# Mutating a nanobody against a Moraxellaceae exonuclease

The surface this nanobody covers has two parts: a stretch of helix and loop, met largely by CDR1, CDR2 and the framework, and neighboring strands, met by CDR3. It belongs to an exonuclease from Moraxellaceae, possibly just one domain of it.

Target sequence: MNFVTIDVETANSDVGSICQIGLAKYLNGKLIDTYSTLILPQTSFSRQNIEVHGITSSMVKDAPSMYDIYGQILKLGLS

Starting nanobody: QVQLQESGGGLVQAGGSLRLSCAASGTISSSDIMGWYRQAPGKEREFVATILNPTAADYADSVKGRFTISRDNAKNTVYLQMNSLKPEDTAVYYCAVLLITPFSERYWGQGTQVTVSS

Predicted starting complex, target first:
Amino acid sequence: MNFVTIDVETANSDVGSICQIGLAKYLNGKLIDTYSTLILPQTSFSRQNIEVHGITSSMVKDAPSMYDIYGQILKLGLS
Amino acid sequence: QVQLQESGGGLVQAGGSLRLSCAASGTISSSDIMGWYRQAPGKEREFVATILNPTAADYADSVKGRFTISRDNAKNTVYLQMNSLKPEDTAVYYCAVLLITPFSERYWGQGTQVTVSS
């Protein structure tokens, strides 16, 4: 079975507030490619979300935004 | 797999200090996140401190200015220096690691008891 898995952490309750992303691509059940990174979200961090995952604004200050990595996401999904 | 072993807990008088250590076995990179959480009896586990590198460390408001988190990547070890301890700091302290991998794996230690007497 061929598929890509996506795992994320979010900075707050907004589903678009991604601060960490992990992608894993499978071909015929075998893991063939991966990509993972911290993400600079467009919104602030809530204390509740920090308590769950431990990722803070200072850690993502120099991280790419989702905008910066769209090409890599599409490349994994298309290839 | 990552296994975490905390040490350094104990009984201390209010105003005192303790230093917690957490050694990780297994592969942890300098890009992974290490931290400390605590759980007092009858309460939910709460965030205490987290660290990526020396310029990216953060604390819960209740401990800021009293606690300092640090890590030694060569030893795969995270530390929590706890100064000016209060009875409210009494809890089991848990080490945590968040691996920044495609699977966002999180690991927890067994915990170490810190008891602050008045």

Every structure and outcome here is computed, and nothing is measured. Numbering is sequential along each chain, with no antibody scheme. Each step mutates the best nanobody so far, the parent, and is compared with it.

## Step 1: I33Q/I100E

Binder Ile33 packs on target Ile55 and Met59, while binder Ile100 packs on target Gln20 and forms a backbone hydrogen bond to Ser36. Predicted affinity falls sharply. No reliable pose emerges, perhaps because two hydrophobic side chains turn polar at once.

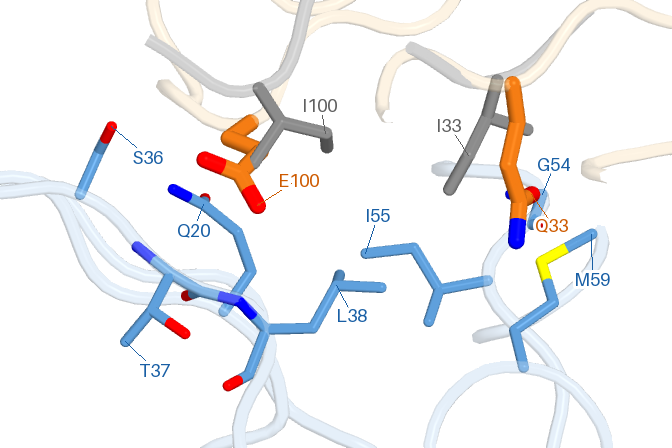
I33Q/I100E overlaid on the parent's pose, with old side chains gray, new ones orange and target residues, including Gln20, Ile55 and Met59, blue. These views use one predicted model apiece and draw its polar contacts as dashes; the text goes by what most predictions agree on, which may be fewer bonds.

## Step 2: I100R/R106S

Ile100 changes alongside binder Arg106, which rests on target His53. Swapped into the parent, the pair impairs predicted binding. The pose is uncertain, and either the new charge at 100 or the lost reach at 106 could be responsible.

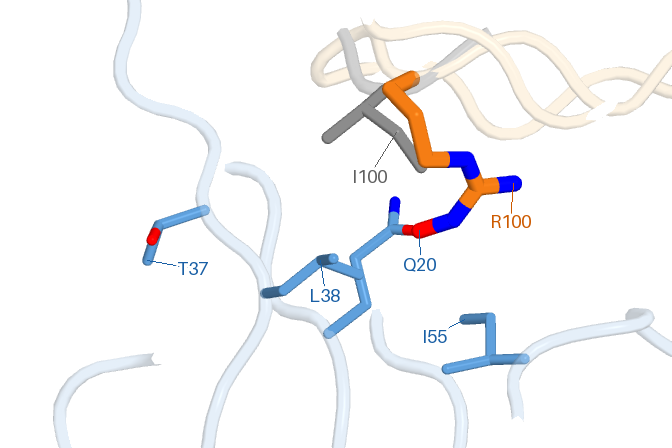
I100R beside target Gln20, Thr37, Leu38 and Ile55.

## Step 3: L52V/D58G

In CDR2, Leu52 contacts target Met59 and Asp58 contacts target Thr56. These mutations are a predicted setback. The placement is unreliable, plausibly because both remove atoms that meet the target.

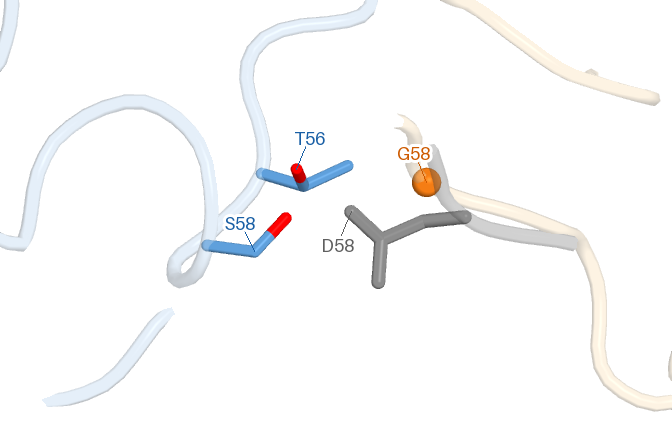
D58G near target Thr56 and Ser58.

## Step 4: D58S/T101G

Asp58 changes with binder Thr101, which only grazes target Gln20, Gly22 and Ser36. The modelled association seems to deteriorate greatly, leaving no dependable pose. Losing Asp58 is common to this step and the last, though neither isolates it.

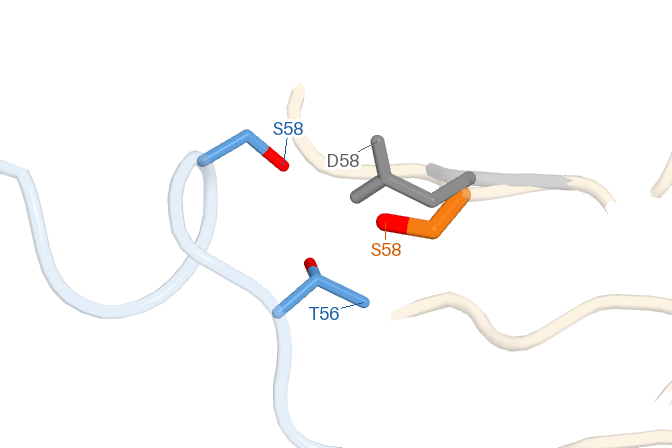
D58S overlaid on the parent's pose, near target Thr56 and Ser58.

## Step 5: A57T

Binder Ala57 brushes target Ser58. The variant is predicted to be a better binder and becomes the parent. Thr57 touches just as lightly, while binder Tyr37 and Phe47 lose packing on target Glu51 and Ile50, respectively. The contacts do not explain the gain.

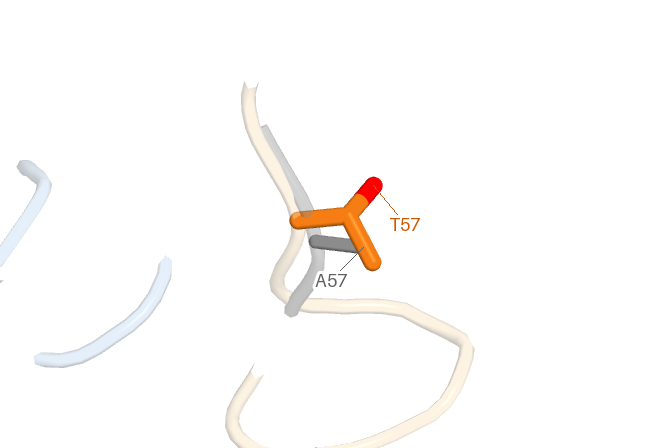
A57T, with no target residue close enough to draw.

## Step 6: P102Y/R106I

Binder Pro102 sits on target Thr34 and Ser36. Binder Arg106 packs on target His53 and hydrogen-bonds to the Val52 backbone. Predicted affinity drops steeply, with no trustworthy pose. Isoleucine's side chain cannot make that bond, and tyrosine lacks proline's rigidity, so either may contribute.

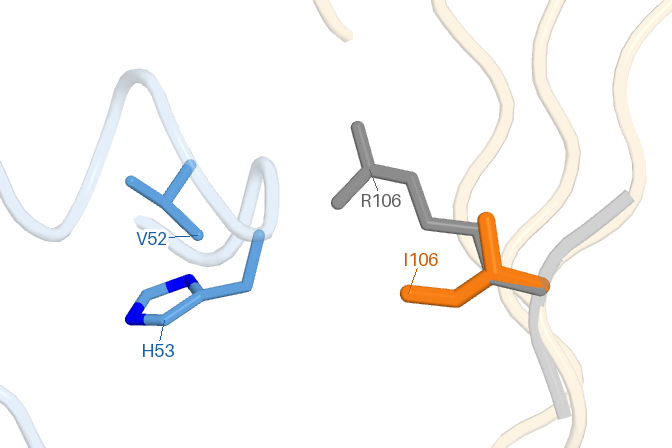
R106I overlaid on the parent's pose, beside target Val52 and His53.

## Step 7: P102S

Now Pro102, over target Thr34 and Ser36, changes alone. This severely impairs predicted binding. No convincing complex forms, suggesting that the proline ring shapes CDR3, packs against the strand, or both.

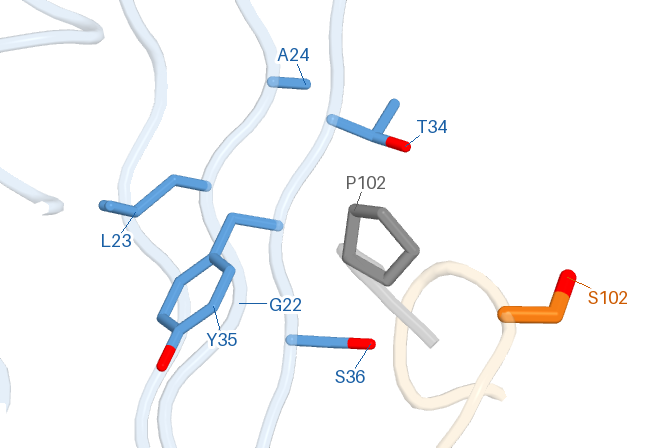
P102S overlaid on the parent's pose, near target Ala24, Thr34 and Ser36.

## Step 8: I33F/T50S

Binder Ile33 covers target Ile55 and Met59. Binder Thr50 hydrogen-bonds to the target's Gly54 backbone and packs on Gly54 and Met59. The pair is a major predicted setback, and the pose is unresolved. Phenylalanine may crowd this patch, while serine keeps the hydroxyl but loses a methyl group.

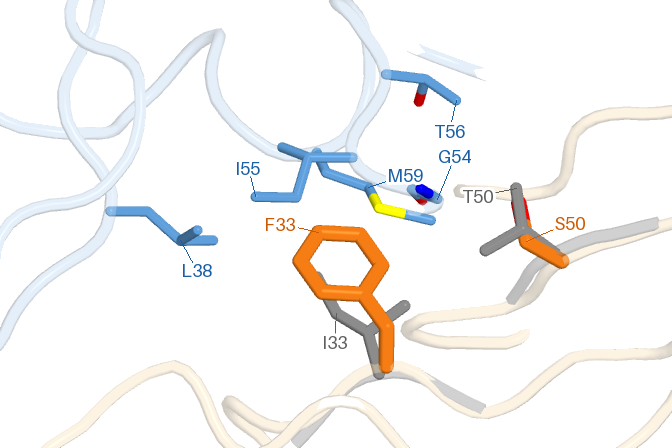
I33F/T50S overlaid on the parent's pose, facing target Gly54, Ile55 and Met59.

## Step 9: F103P/R106L

Binder Phe103 lies on target Ala24, and binder Arg106 engages target Val52 and His53. The modelled association seems to weaken drastically, without a credible pose. Losing the aromatic ring, constraining the backbone or removing arginine's hydrogen bond could each account for it.

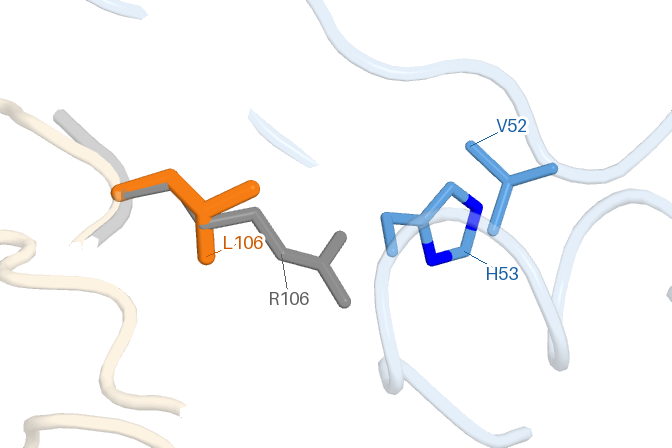
R106L overlaid on the parent's pose, near target Val52 and His53.

## Step 10: N53S

Binder Asn53 has no consistent contact with the target. The variant is predicted to be a much worse binder, and its pose is uncertain. Contacts offer no explanation, although asparagine might support the shape of CDR2.

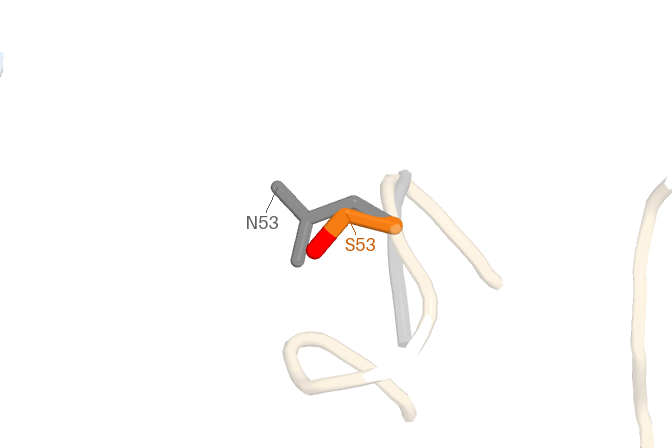
N53S overlaid on the parent's pose, with no target residue close enough to draw.

## Step 11: A56G/T101S

Binder Ala56 packs on target Ser58 and Met59, while binder Thr101 skims the target's strands. Predicted affinity falls a long way, and no reliable pose is found. Glycine removes a packing methyl group and may loosen CDR2, but its effect cannot be separated from serine's.

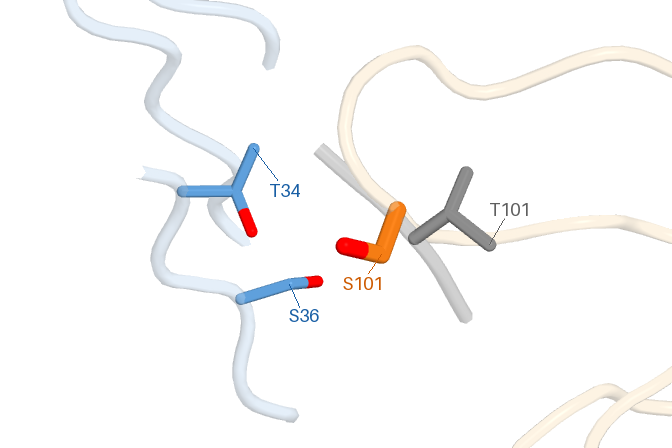
T101S near target Thr34 and Ser36.

## Step 12: T101G/S104N

Thr101, lightly touching the strands, changes with binder Ser104, which hydrogen-bonds to target Gln20. The pair boosts predicted binding and is carried forward.

Gly101 makes a backbone hydrogen bond to target Gln20. Asn104 packs on target Asp7 and Glu9 and hydrogen-bonds to the Val8 backbone, and binder Ile100 gains packing on target Leu38. Glycine may let the loop settle while asparagine reaches farther across the strands. T101G also appears in step 4, so its presence alone does not decide the outcome.

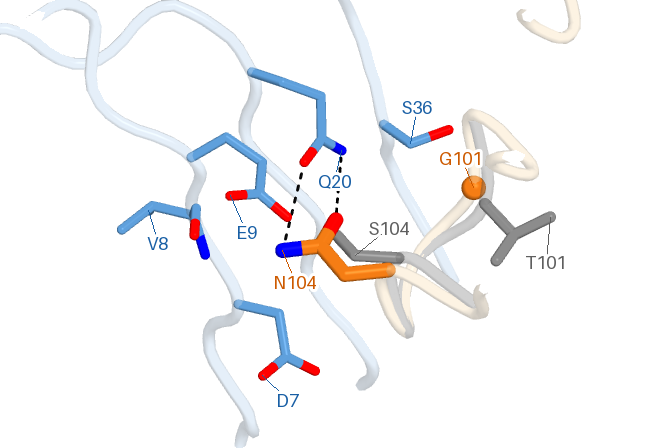
T101G/S104N among target Asp7, Val8, Glu9, Gln20 and Ser36.

## Step 13: T50Y

Binder Thr50 fits against target Gly54 and Met59. Tyrosine here is a large predicted setback. The pose is undetermined, probably because the ring is too bulky for a site so near the target's backbone.

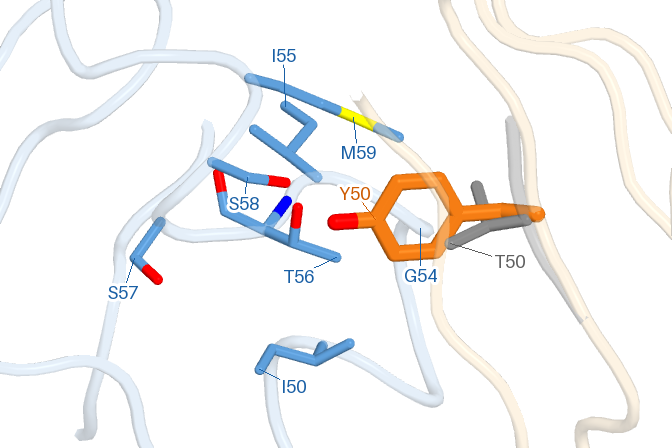
T50Y overlaid on the parent's pose, beside target Gly54, Ile55 and Met59.

## Step 14: T50Q/A56Y

Binder Thr50 and Ala56 both touch target Met59, and also Gly54 and Ser58, respectively. The modelled association seems to worsen greatly. No dependable pose remains, as might follow from enlarging two snugly placed residues.

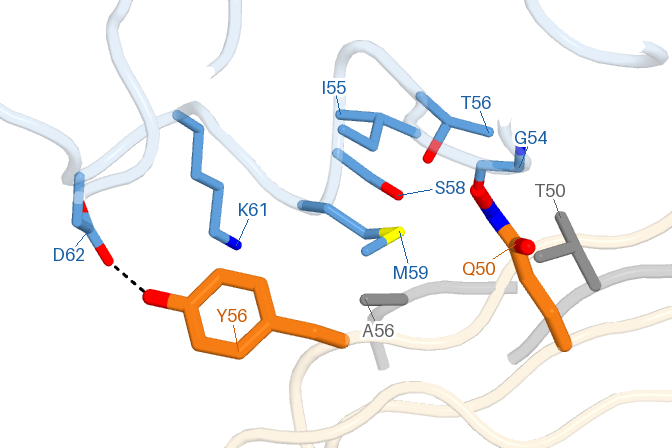
T50Q/A56Y near target Gly54, Ser58 and Met59.

## Step 15: S30T/F103I

Binder Ser30 makes no lasting contact, while Phe103 packs on target Ala24. The variant is predicted to bind far less well. Thr30 stays clear of the target, and Ile103 leaves Ala24 and merely grazes target Asp7. Binder Asn104 trades its bond to target Val8 for a backbone bond to Asp7. Lost aromatic packing is the likelier cause, though it is not isolated.

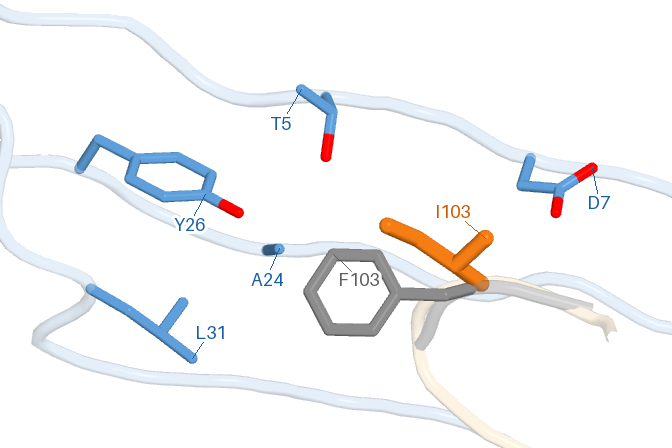
F103I near target Asp7, Ala24 and Leu31.

## Step 16: S31I

Binder Ser31 has no regular contact with the target. Predicted affinity declines steeply. Ile31 makes none either, but the interface shifts. Binder Tyr37 and Phe47 gain contacts around target Ile50 and Glu51, while binder Thr50 loses packing on target Gly54, and binder Gly101 and Asn104 lose their bonds to target Gln20 and Val8. A hydrophobic residue here may disturb the loops indirectly.

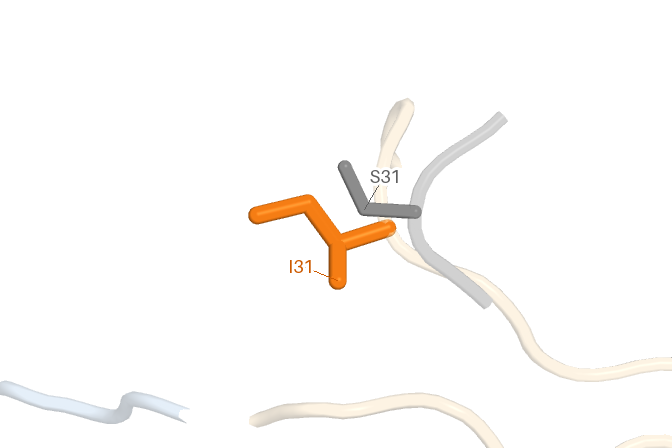
S31I, with no target residue close enough to draw.

## Step 17: T50L/L52V

Binder Thr50 bonds to target Gly54 and, like binder Leu52, packs on target Met59. The swap badly impairs predicted binding and yields no credible pose. Leucine lacks threonine's hydroxyl and valine has a shorter reach, so both could weaken this patch.

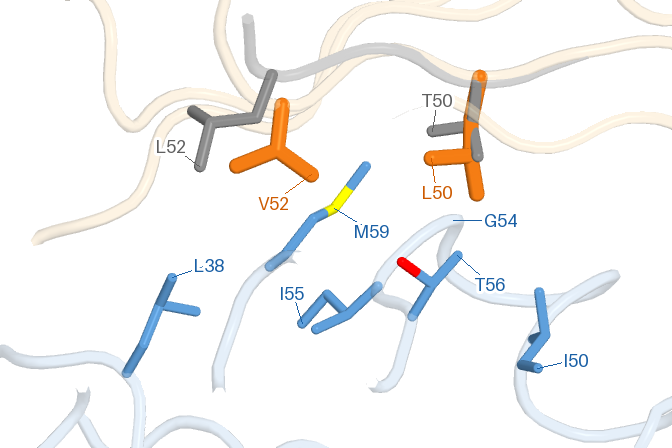
T50L/L52V overlaid on the parent's pose, facing target Gly54, Ile55 and Met59.

## Step 18: S31N/L98K

Binder Ser31 lacks a steady contact, and binder Leu98 packs on target Ile55. The pair is a predicted improvement and is kept.

Asn31 also stays clear of the target. Lys98 packs on target Glu9, His53 and Ile55, forms a salt bridge with Glu9 and hydrogen-bonds to Gln20, while binder Ile100 and Gly101 lose their Gln20 contacts. Lysine's chain plausibly preserves leucine's packing while its charged tip reaches polar partners, though neither mutation is tested alone.

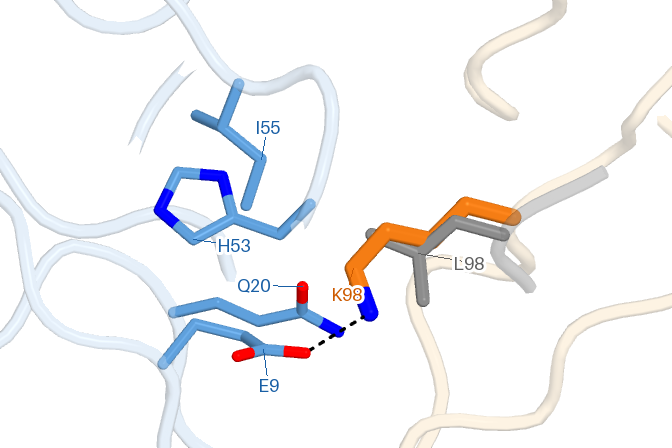
L98K among target Glu9, Gln20, His53 and Ile55.

## The resulting nanobody

The best design carries S31N/A57T/L98K/T101G/S104N. It is predicted to bind far better than the start, with a confidently modelled interface.

Final sequence: QVQLQESGGGLVQAGGSLRLSCAASGTISSNDIMGWYRQAPGKEREFVATILNPTATDYADSVKGRFTISRDNAKNTVYLQMNSLKPEDTAVYYCAVKLIGPFNERYWGQGTQVTVSS

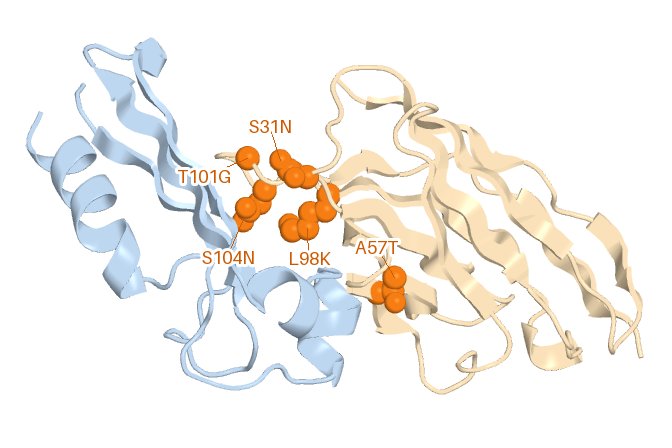
The final complex, with the target pale blue, the binder pale orange and side chains that differ from the start as orange spheres.

## What this target wants

Around target Gly54, Ile55 and Met59, the predictions favor closely fitted side chains: binder Ile33, Leu52 and Ala56 for packing, and Thr50 for its size and hydrogen bond. Binder Asp58 forms a salt bridge with target Arg47 in the final model, and Arg106 reaches target Val52 and His53.

On the strands, they favor Lys98 opposite target Glu9, and Asn104 bonding to target Val8 and Gln20, accompanied by a flexible Gly101. Between these, the binder keeps hydrophobic Ile100 on target Thr37 and Leu38, rigid Pro102 on Thr34 and aromatic Phe103 on Ala24 and Leu31. Several of these preferences rest only on paired mutations.

The predictions argue against bulk at binder position 50, charge at 100 and replacing Pro102. They also caution against treating residues outside the contact surface as free to change: they favor keeping Asn53, threonine at 57, and a polar residue rather than isoleucine at 31.